# Recognition of UPF0235 protein AEB_P2312 by a nanobody

The target was AEB_P2312, a UPF0235 protein from Sphingomonadales; the sequence used may represent one domain of it. Its binding site consisted of a short helical face and the loops around it, which together presented aliphatic side chains, a few charges and exposed backbone.

Target sequence: MARRRIPMPSAIEIRALADREGRLVLRATPNASADAILLPSQAGGLELLVRTTATAEGGKANEAILRLLAHALGQPVSSIQIVRGETGRTKVVRIGQPRG

The binder was a nanobody (VHH) of 125 residues.

Starting sequence: EVQLVESGGGVVQPGGSLRLSCAASGFTLSRYLMYWYRQAAGIERELIAAINRYDNRLYVDSVKGRFTISRDNSENTMYLQMNSLRAEDTGLYYCARMGGNGLINSSNYRSYLSWGQGTLVTVSS

Here is the predicted structure of the unmutated complex.
Amino acid sequence: MARRRIPMPSAIEIRALADREGRLVLRATPNASADAILLPSQAGGLELLVRTTATAEGGKANEAILRLLAHALGQPVSSIQIVRGETGRTKVVRIGQPRG
Amino acid sequence: EVQLVESGGGVVQPGGSLRLSCAASGFTLSRYLMYWYRQAAGIERELIAAINRYDNRLYVDSVKGRFTISRDNSENTMYLQMNSLRAEDTGLYYCARMGGNGLINSSNYRSYLSWGQGTLVTVSS
């Protein structure tokens, strides 16, 4: 029996967590058993949970996280920038402003 | 206790309009990420619109330009104005609040959501 993949949120569900400047707070979990994106676990929470199989070392985890996020959003990876927390597990990325 | 009550559904001809309401109690609606979903017969629920606490309003392509999400904080109520309705818009419409305790590795991440009971929209000629 094939293993089930963890369902991922839609692009709109992810974008809805961003602030007015298009900044999104995420919490990275490196060395996970599989890649995944999860909505925040607490009511009113704003941190997107991002799991990656990549190790925490040398910027490779950041690249993997940005690729996974870009895929989920349907955006080029070059359109997403880490603006805070490049070396930490809690990161702020800019993904663009939602249209009003 | 958190409650969401949808209303405003009905039967309408193609090209018509409806306004759905989602009355919230037990929480302050404007402090949460709120969604509208719909479900046609035999299909899984699909997200159609969202409004966050920053008043950012987001839509899927199939409803963009036709549907407008909004809220009235004094009434603790969210709305969906649906214009230029089409037969494919027929379905049960739910409002939802982000909430609940999410489980890592859950097969259904939408269990994070609190749901209303739905209001039926039928678009037929």
């Amino acid at each position: 029996m094939a293993r089930r993949r963890i369902p991922m949120p839609s692009a709109i569900e992810i974008r809805a967590l961003a602030d007015r400047e298009g900044r999104l707070v995420l919490r990275a979990t490196p060395n996970a058993s599989a890649d995944a994106i999860l909505l925040p676990s607490q009511a009113g929470g704003l941190e997107l949970l991002v799991r990656t199989t990549a190790t925490a070392e040398g910027g490779k985890a950041n690249e993997a996280i940005l690729r996974l996020l870009a895929h989920a959003l349907g955006q080029p990876v070059s359109s997403i920038q880490i603006v805070r927390g490049e070396t930490g597990r809690t990161k702020v990325v800019r993904i663009g402003q939602p249209r009003g | 206790e958190v409650q969401l009550v949808e209303s405003g559904g009905g039967v309408v001809q193609p090209g018509g309009s409806l306004r759905l309401s989602c009355a919230a109690s037990g929480f302050t609606l404007s402090r949460y990420l709120m969604y509208w979903y719909r479900q046609a017969a035999g299909i899984e629920r699909e997200l159609i619109a969202a409004i966050n606490r920053y008043d950012n309003r987001l839509y899927v392509d199939s409803v963009k330009g036709r549907f407008t999400i909004s809220r009235d904080n004094s009434e603790n109520t969210m709305y969906l104005q649906m214009n230029s309705l089409r037969a494919e818009d027929t379905g049960l419409y739910y409002c939802a609040r982000m909430g609940g305790n999410g489980l890592i590795n859950s097969s259904n991440y939408r269990s994070y959501l609190s749901w209303g009971q739905g209001t039926l929209v039928t678009v037929s000629s």

All structures and binding effects were predicted by computation, and none was measured. Residues are numbered sequentially along each chain, not by an antibody convention.

In the starting model, the nanobody's CDR2 loop lay along the target from Ile12 to Arg20 and also reached Leu46. CDR1 met target Ala16, Leu17, Ala43 and Gly44, while CDR3 covered target Pro7 to Pro9, Glu13, and Leu38 to Pro40. Framework residues added contacts with target Ile12 and Glu13. Each trial made one or more swaps in the best design so far, the incumbent, and was judged against it. Swaps always refer to the binder.

## CDR3 and the flanks of CDR2

Trial 1 set Gly99→Thr, in CDR3, against the incumbent, and the advantage in predicted binding went to the incumbent. The glycine had only grazed target Ala43, and with threonine the complex could not be modelled reliably. Glycine needs little room and allows backbone angles that a β-branched residue resists, so either property may have mattered.

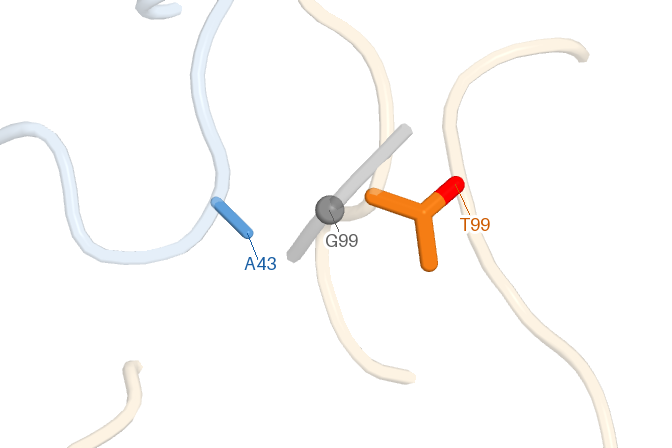
Gly99→Thr near target Ala43, with the variant laid onto the earlier pose; close-ups show the old side chain in gray, the new one in orange and target residues in blue. Only one of the repeated predictions is pictured each time, with dashes for its possible hydrogen bonds; the description keeps to bonds found in a majority of the models.

In trial 2, the CDR2 variant Tyr54→Glu was expected to bind about as tightly as the incumbent. The tyrosine had rested on target Ala18, Asp19 and Arg20, with a backbone hydrogen bond to Arg20. Glutamate gave up Ala18, but formed a salt bridge with Arg20 and hydrogen-bonded to its backbone. The charge pair may simply have offset the lost ring packing, and tyrosine was kept.

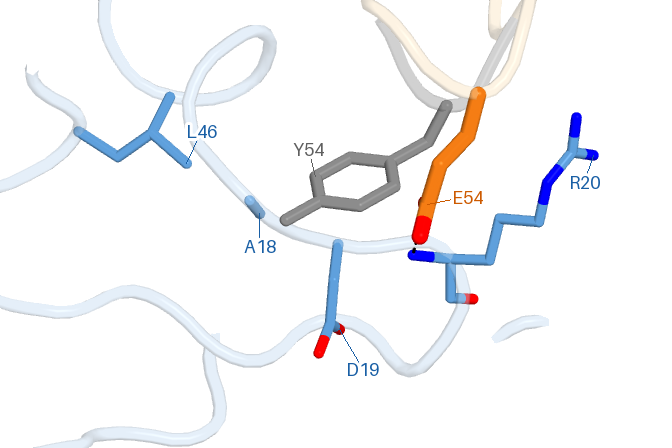
Tyr54→Glu beside target Ala18, Asp19, Arg20 and Leu46.

Trial 3 assessed Gly100→Pro in CDR3, and the computed verdict was detrimental. This glycine had lightly brushed target Ser41, and the variant had no dependable placement. Proline restricts the backbone and removes its amide hydrogen, which suggested a disturbed loop shape as the cause.

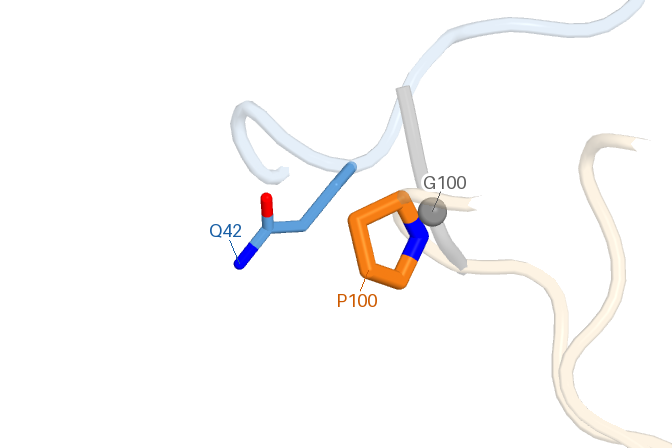
Gly100→Pro near target Gln42.

Trial 4 compared Tyr112→Met, also in CDR3, with the incumbent, and predicted binding favored the incumbent. The tyrosine had lain against target Leu39. A flexible methionine may have been a poor substitute for a broad, rigid ring, although the variant's model was too uncertain to show this.

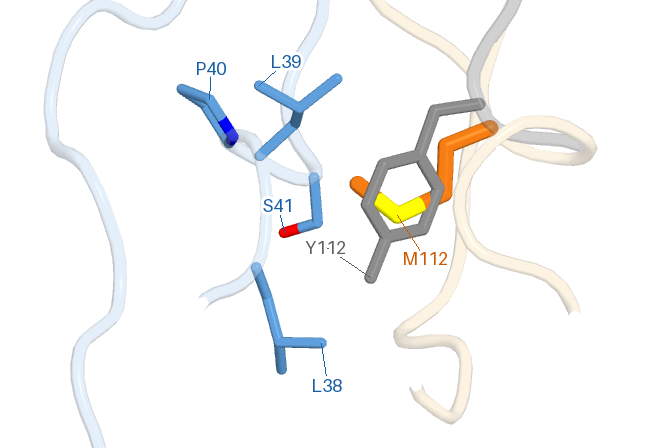
Tyr112→Met beside target Leu38, Leu39, Pro40 and Ser41.

The CDR3 swap Tyr109→Ser, in trial 5, was expected to leave binding about as tight as before. The tyrosine had touched target Pro7, Met8, Pro9, Glu13 and Leu39, and had hydrogen-bonded to Glu13 and the Met8 backbone. Serine made no lasting contact, and binder Tyr54 also lost its packing on target Ala18. The contacts did not explain why so much could be removed at no clear cost. The incumbent stayed.

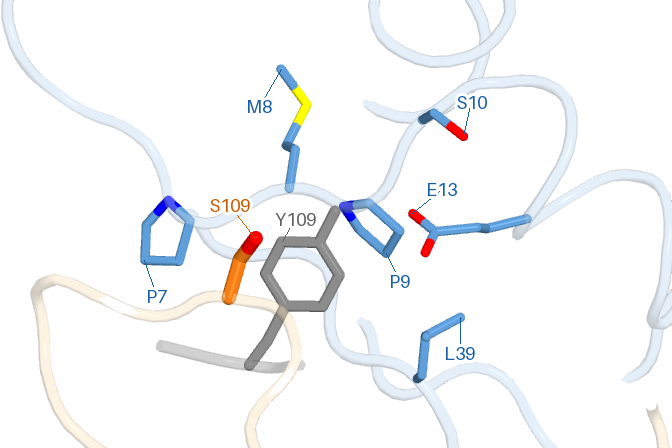
Tyr109→Ser with target Pro7 to Ser10, Glu13 and Leu39.

Trial 6 assessed Tyr59→Phe in CDR2, and the predicted effect was inconsequential. Both rings merely skimmed target Ile12, so the hydroxyl apparently contributed little. Binder Tyr109 lost its contact with target Pro7 without evident penalty, and the swap was not retained.

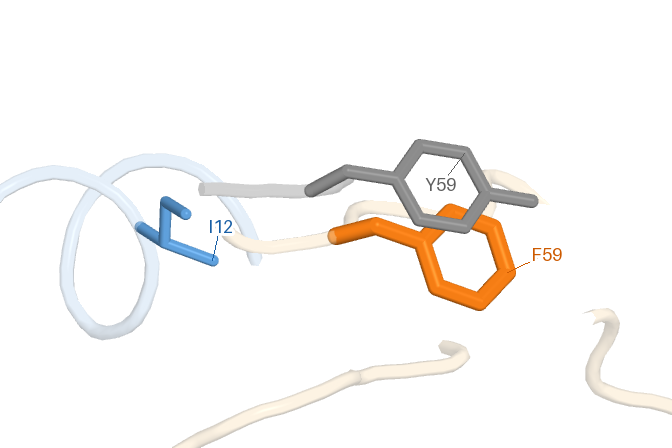
Tyr59→Phe near target Ile12.

Trial 7 matched the CDR3 pair Ile104→Leu + Ser107→Gly against the incumbent, and predicted binding was a tie. Isoleucine had leaned on target Leu38, whereas leucine found no stable partner. Position 107 stayed at the fringe of target Pro7. Both positions seemed peripheral, though neither swap was tested alone, and neither was kept.

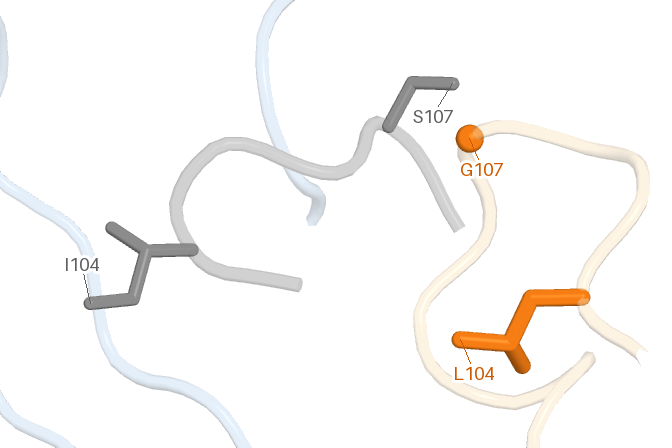
Ile104→Leu + Ser107→Gly, with the old binder laid onto the new pose and no target residue near enough to draw.

In trial 8, the CDR3 variant Gly99→Ser was expected to bind more weakly than the incumbent. Where glycine had sat just within reach of target Ala43, serine yielded no trustworthy complex. Since both serine and threonine fared worse, branching alone could not be the reason. The position more likely needed glycine's flexibility or its lack of a side chain.

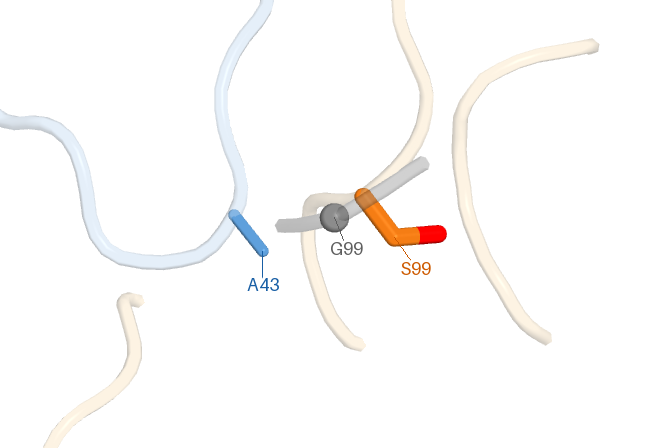
Gly99→Ser near target Ala43.

## The end of the target helix and the Pro40 loop

Trial 9 assessed Leu33→Val in CDR1, and the computed verdict was beneficial. Leucine had contacted target Ala16 and Leu17, while the shorter valine reached only Ala16. Binder Tyr109 also stopped packing against target Met8. These losses did not account for the gain, though a compact side chain may have fitted more easily against the helix. The variant became the incumbent.

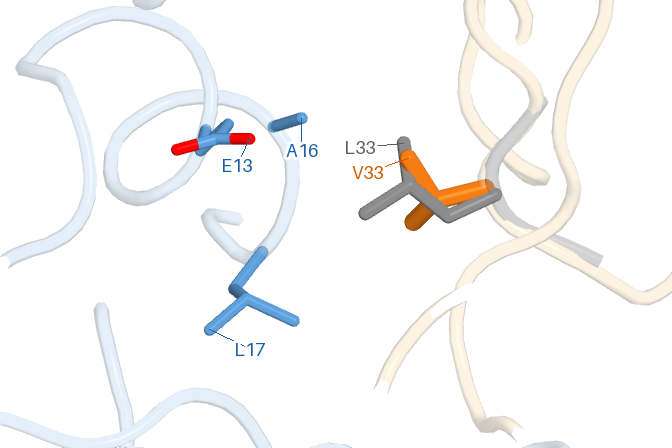
Leu33→Val against target Glu13, Ala16 and Leu17.

Trial 10 set Asn52→Leu, in CDR2, against this incumbent, which held a large advantage in predicted binding. The asparagine had hydrogen-bonded to the backbone of target Ala16 and Ala18, and the leucine variant could not be placed with confidence. Backbone groups at the end of a helix often lack partners, and an amide can supply them. Leucine is similar in size but cannot make those bonds, which probably explained the loss.

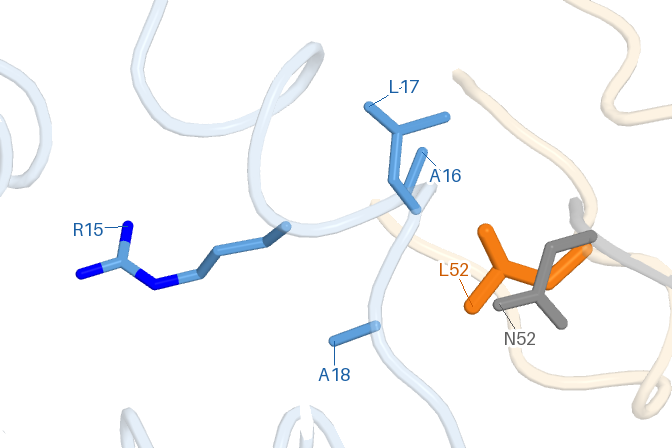
Asn52→Leu beside target Arg15, Ala16, Leu17 and Ala18.

In trial 11, the CDR3 variant Met98→Arg was expected to bind more tightly than the incumbent. Methionine had made nonpolar contacts with target Leu17, Leu39 and Pro40. Arginine still lay against Pro40 and added hydrogen bonds to the backbone of Pro40 and Gln42. Its long stem and hydrogen-donating tip appeared well suited to a loop offering both a proline ring and free carbonyls. The gain came even though binder Tyr35 lost a hydrogen bond to the target Glu13 backbone and binder Tyr112 left target Leu39. Arg98 was carried forward.

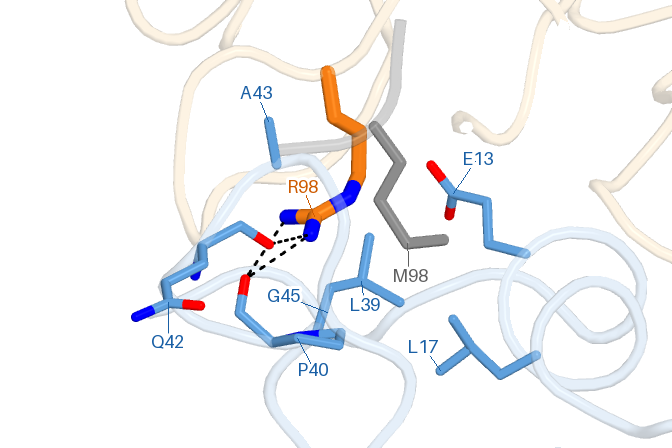
Met98→Arg among target residues including Leu17, Leu39, Pro40 and Gln42.

## CDR2 and its neighbors across the helical face

Trial 12 assessed Tyr54→Phe in CDR2, and the predicted effect was negligible. Phenylalanine preserved the packing on target Ala18 and Asp19 and the backbone hydrogen bond to Arg20, and it also reached Leu46. Together with the glutamate result, this suggested a tolerant position with no need for the hydroxyl. Tyrosine remained.

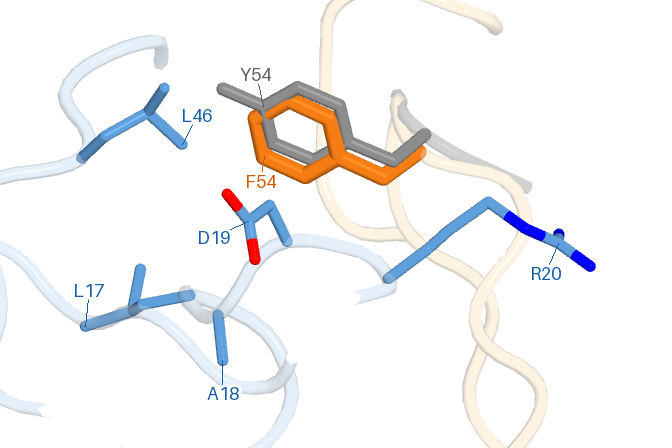
Tyr54→Phe with target Leu17 to Arg20 and Leu46.

Trial 13 compared Asn52→Met + Asn108→Leu, in CDR2 and CDR3, with the incumbent, and predicted binding strongly favored the incumbent. No reliable bound arrangement emerged. Binder Asn108 had lacked any persistent target contact, whereas Asn52 had bonded to the backbone of target Ala16 and Ala18. Loss of those bonds was the likelier cause, in line with trial 10, but the second swap could not be cleared.

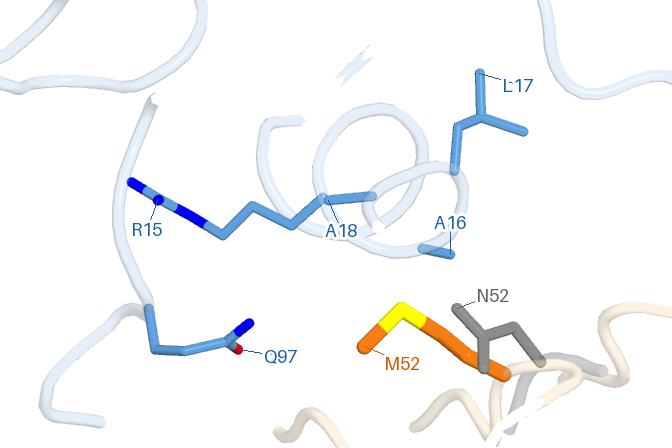
Asn52→Met near target Arg15 to Ala18 and Gln97.

In trial 14, the CDR2 variant Arg53→Gln + Leu58→Val was expected to bind more tightly than the incumbent. Glutamine kept arginine's contact with target Leu46 and added a hydrogen bond to the Gly44 backbone. Valine covered target Ile12, Arg15 and Ala16, as leucine had.

The nanobody also shifted, so that its Asn56 bonded to the backbone of target Arg15 and settled against Ala18 and Asp19. In exchange, binder Val33 left target Ala16, binder Tyr35 left target Glu13, and binder Tyr54 lost its backbone bond to target Arg20. Better seating of CDR2 was a plausible explanation, but neither swap could be credited alone. Both entered the incumbent.

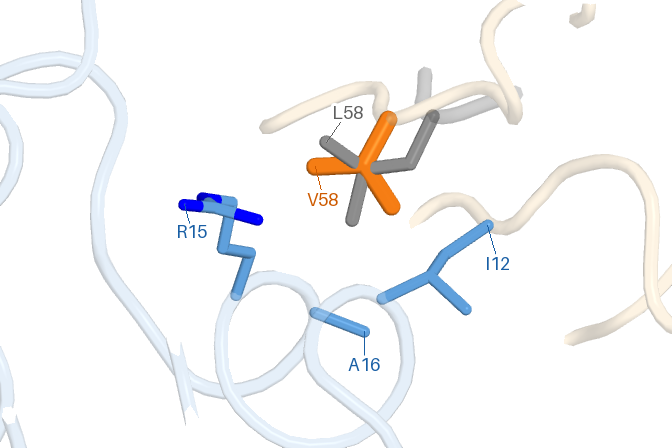
Leu58→Val against target Ile12, Arg15 and Ala16.

Trial 15 assessed Ala50→Leu in CDR2, and the computed verdict was strongly detrimental. Alanine had scarcely reached target Ala16, while leucine pressed on both Ile12 and Ala16, and the nanobody moved. Binder Asp55 gained a salt bridge with target Arg20, but binder Val58 lost target Arg15 and Ala16, and binder Asn56 lost its packing on target Ala18. The larger side chain seemed to act as a wedge, making contacts at its neighbors' expense.

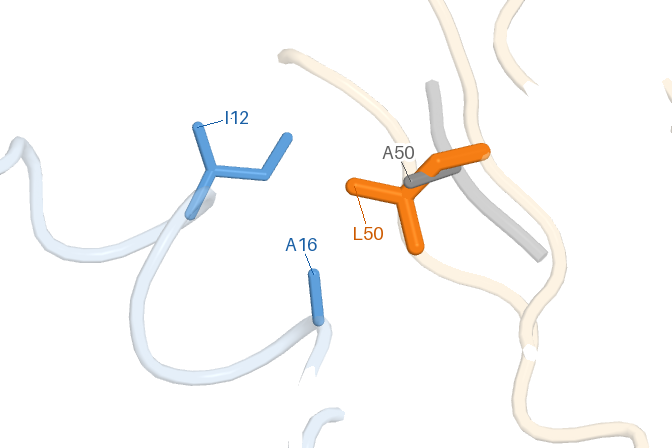
Ala50→Leu against target Ile12 and Ala16.

Trial 16 matched Tyr59→Met, in CDR2, against the incumbent, and predicted binding came out level. Methionine, like tyrosine, made only glancing contact with target Ile12, so an aromatic ring appeared unnecessary there. Binder Arg98 lost a contact that it made with target Leu39 in the incumbent. The swap was set aside.

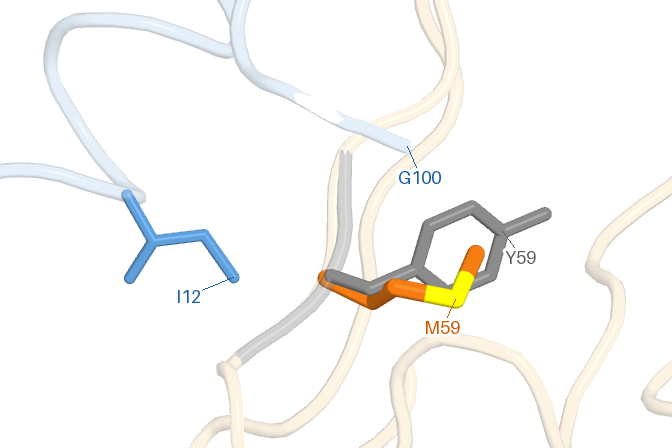
Tyr59→Met near the target's Ile12 and Gly100.

In trial 17, the CDR1 and CDR2 variant Tyr32→Ala + Asn52→Val was expected to bind far more weakly than the incumbent. It removed both a ring that had covered target Ala43 and Gly44 and the amide that had bonded to the Ala16 and Ala18 backbone. Its position on the target was left uncertain. Because a nonpolar swap at position 52 had already been very costly by itself, the contribution of Tyr32 remained unresolved.

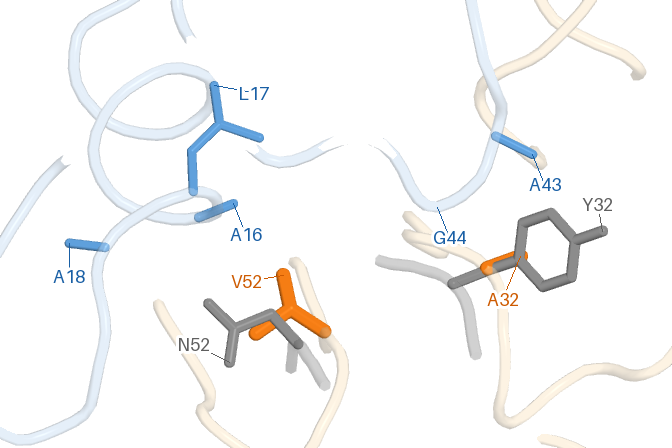
Tyr32→Ala + Asn52→Val with target Ala16 to Ala18, Ala43 and Gly44.

Trial 18 assessed Arg31→Gln + Tyr59→Leu, in CDR1 and CDR2, and the predicted effect was inconsequential. Before and after, position 31 only brushed target Gly44 and position 59 only brushed target Ile12. Such marginal contacts probably gave the side chains little influence, and the incumbent stood.

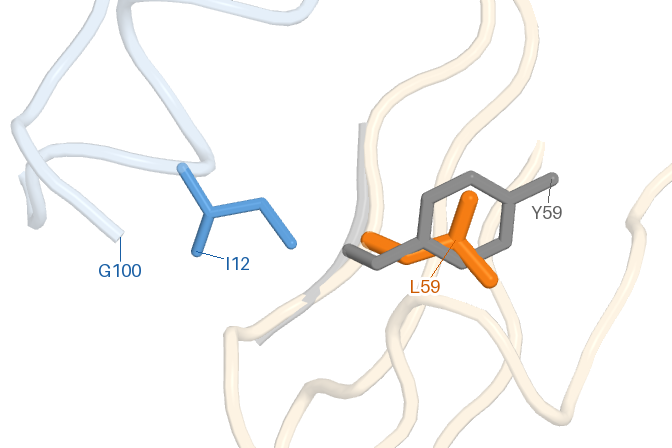
Tyr59→Leu near the target's Ile12 and Gly100.

## The interface as a whole

The best design overall was that of trial 14, which carried Leu33→Val + Arg53→Gln + Leu58→Val + Met98→Arg. It ranked far above the start in predicted binding, and its interface was modelled with confidence.

Final sequence: EVQLVESGGGVVQPGGSLRLSCAASGFTLSRYVMYWYRQAAGIERELIAAINQYDNRVYVDSVKGRFTISRDNSENTMYLQMNSLRAEDTGLYYCARRGGNGLINSSNYRSYLSWGQGTLVTVSS

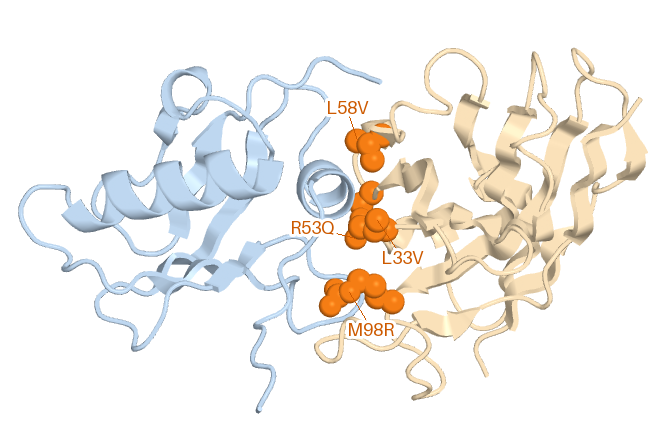
The final complex, with the target in pale blue, the binder in pale orange and the side chains that differ from the start as orange spheres.

The predictions favored a binder that offered polar side chains to the target's exposed backbone. The clearest case was binder Asn52, bonded to target Ala16 and Ala18: every variant with a nonpolar residue there fared far worse. At position 98, arginine reaching the backbone of the target's Pro40 loop was preferred to methionine. Binder Gln53 and Asn56 extended this pattern to target Gly44, Arg15 and Ala18, although Gln53 was tested only with Val58, and Asn56 was never varied.

Near the helix, the predictions favored compact nonpolar residues: Val33, Ala50 and, as part of its pair, Val58. In the final model, binder Leu47 and Val60 also covered target Ile12, Tyr32 lay over target Ala43 and Gly44, and Arg110 held target Pro7. Binder positions 54, 59 and 109 tolerated the swaps tried without benefiting from them.

The changes to avoid, on these predictions, were removing the amide at 52, adding bulk at 50, replacing the glycines at 99 and 100, and, at least in the starting design, exchanging Tyr112 for methionine.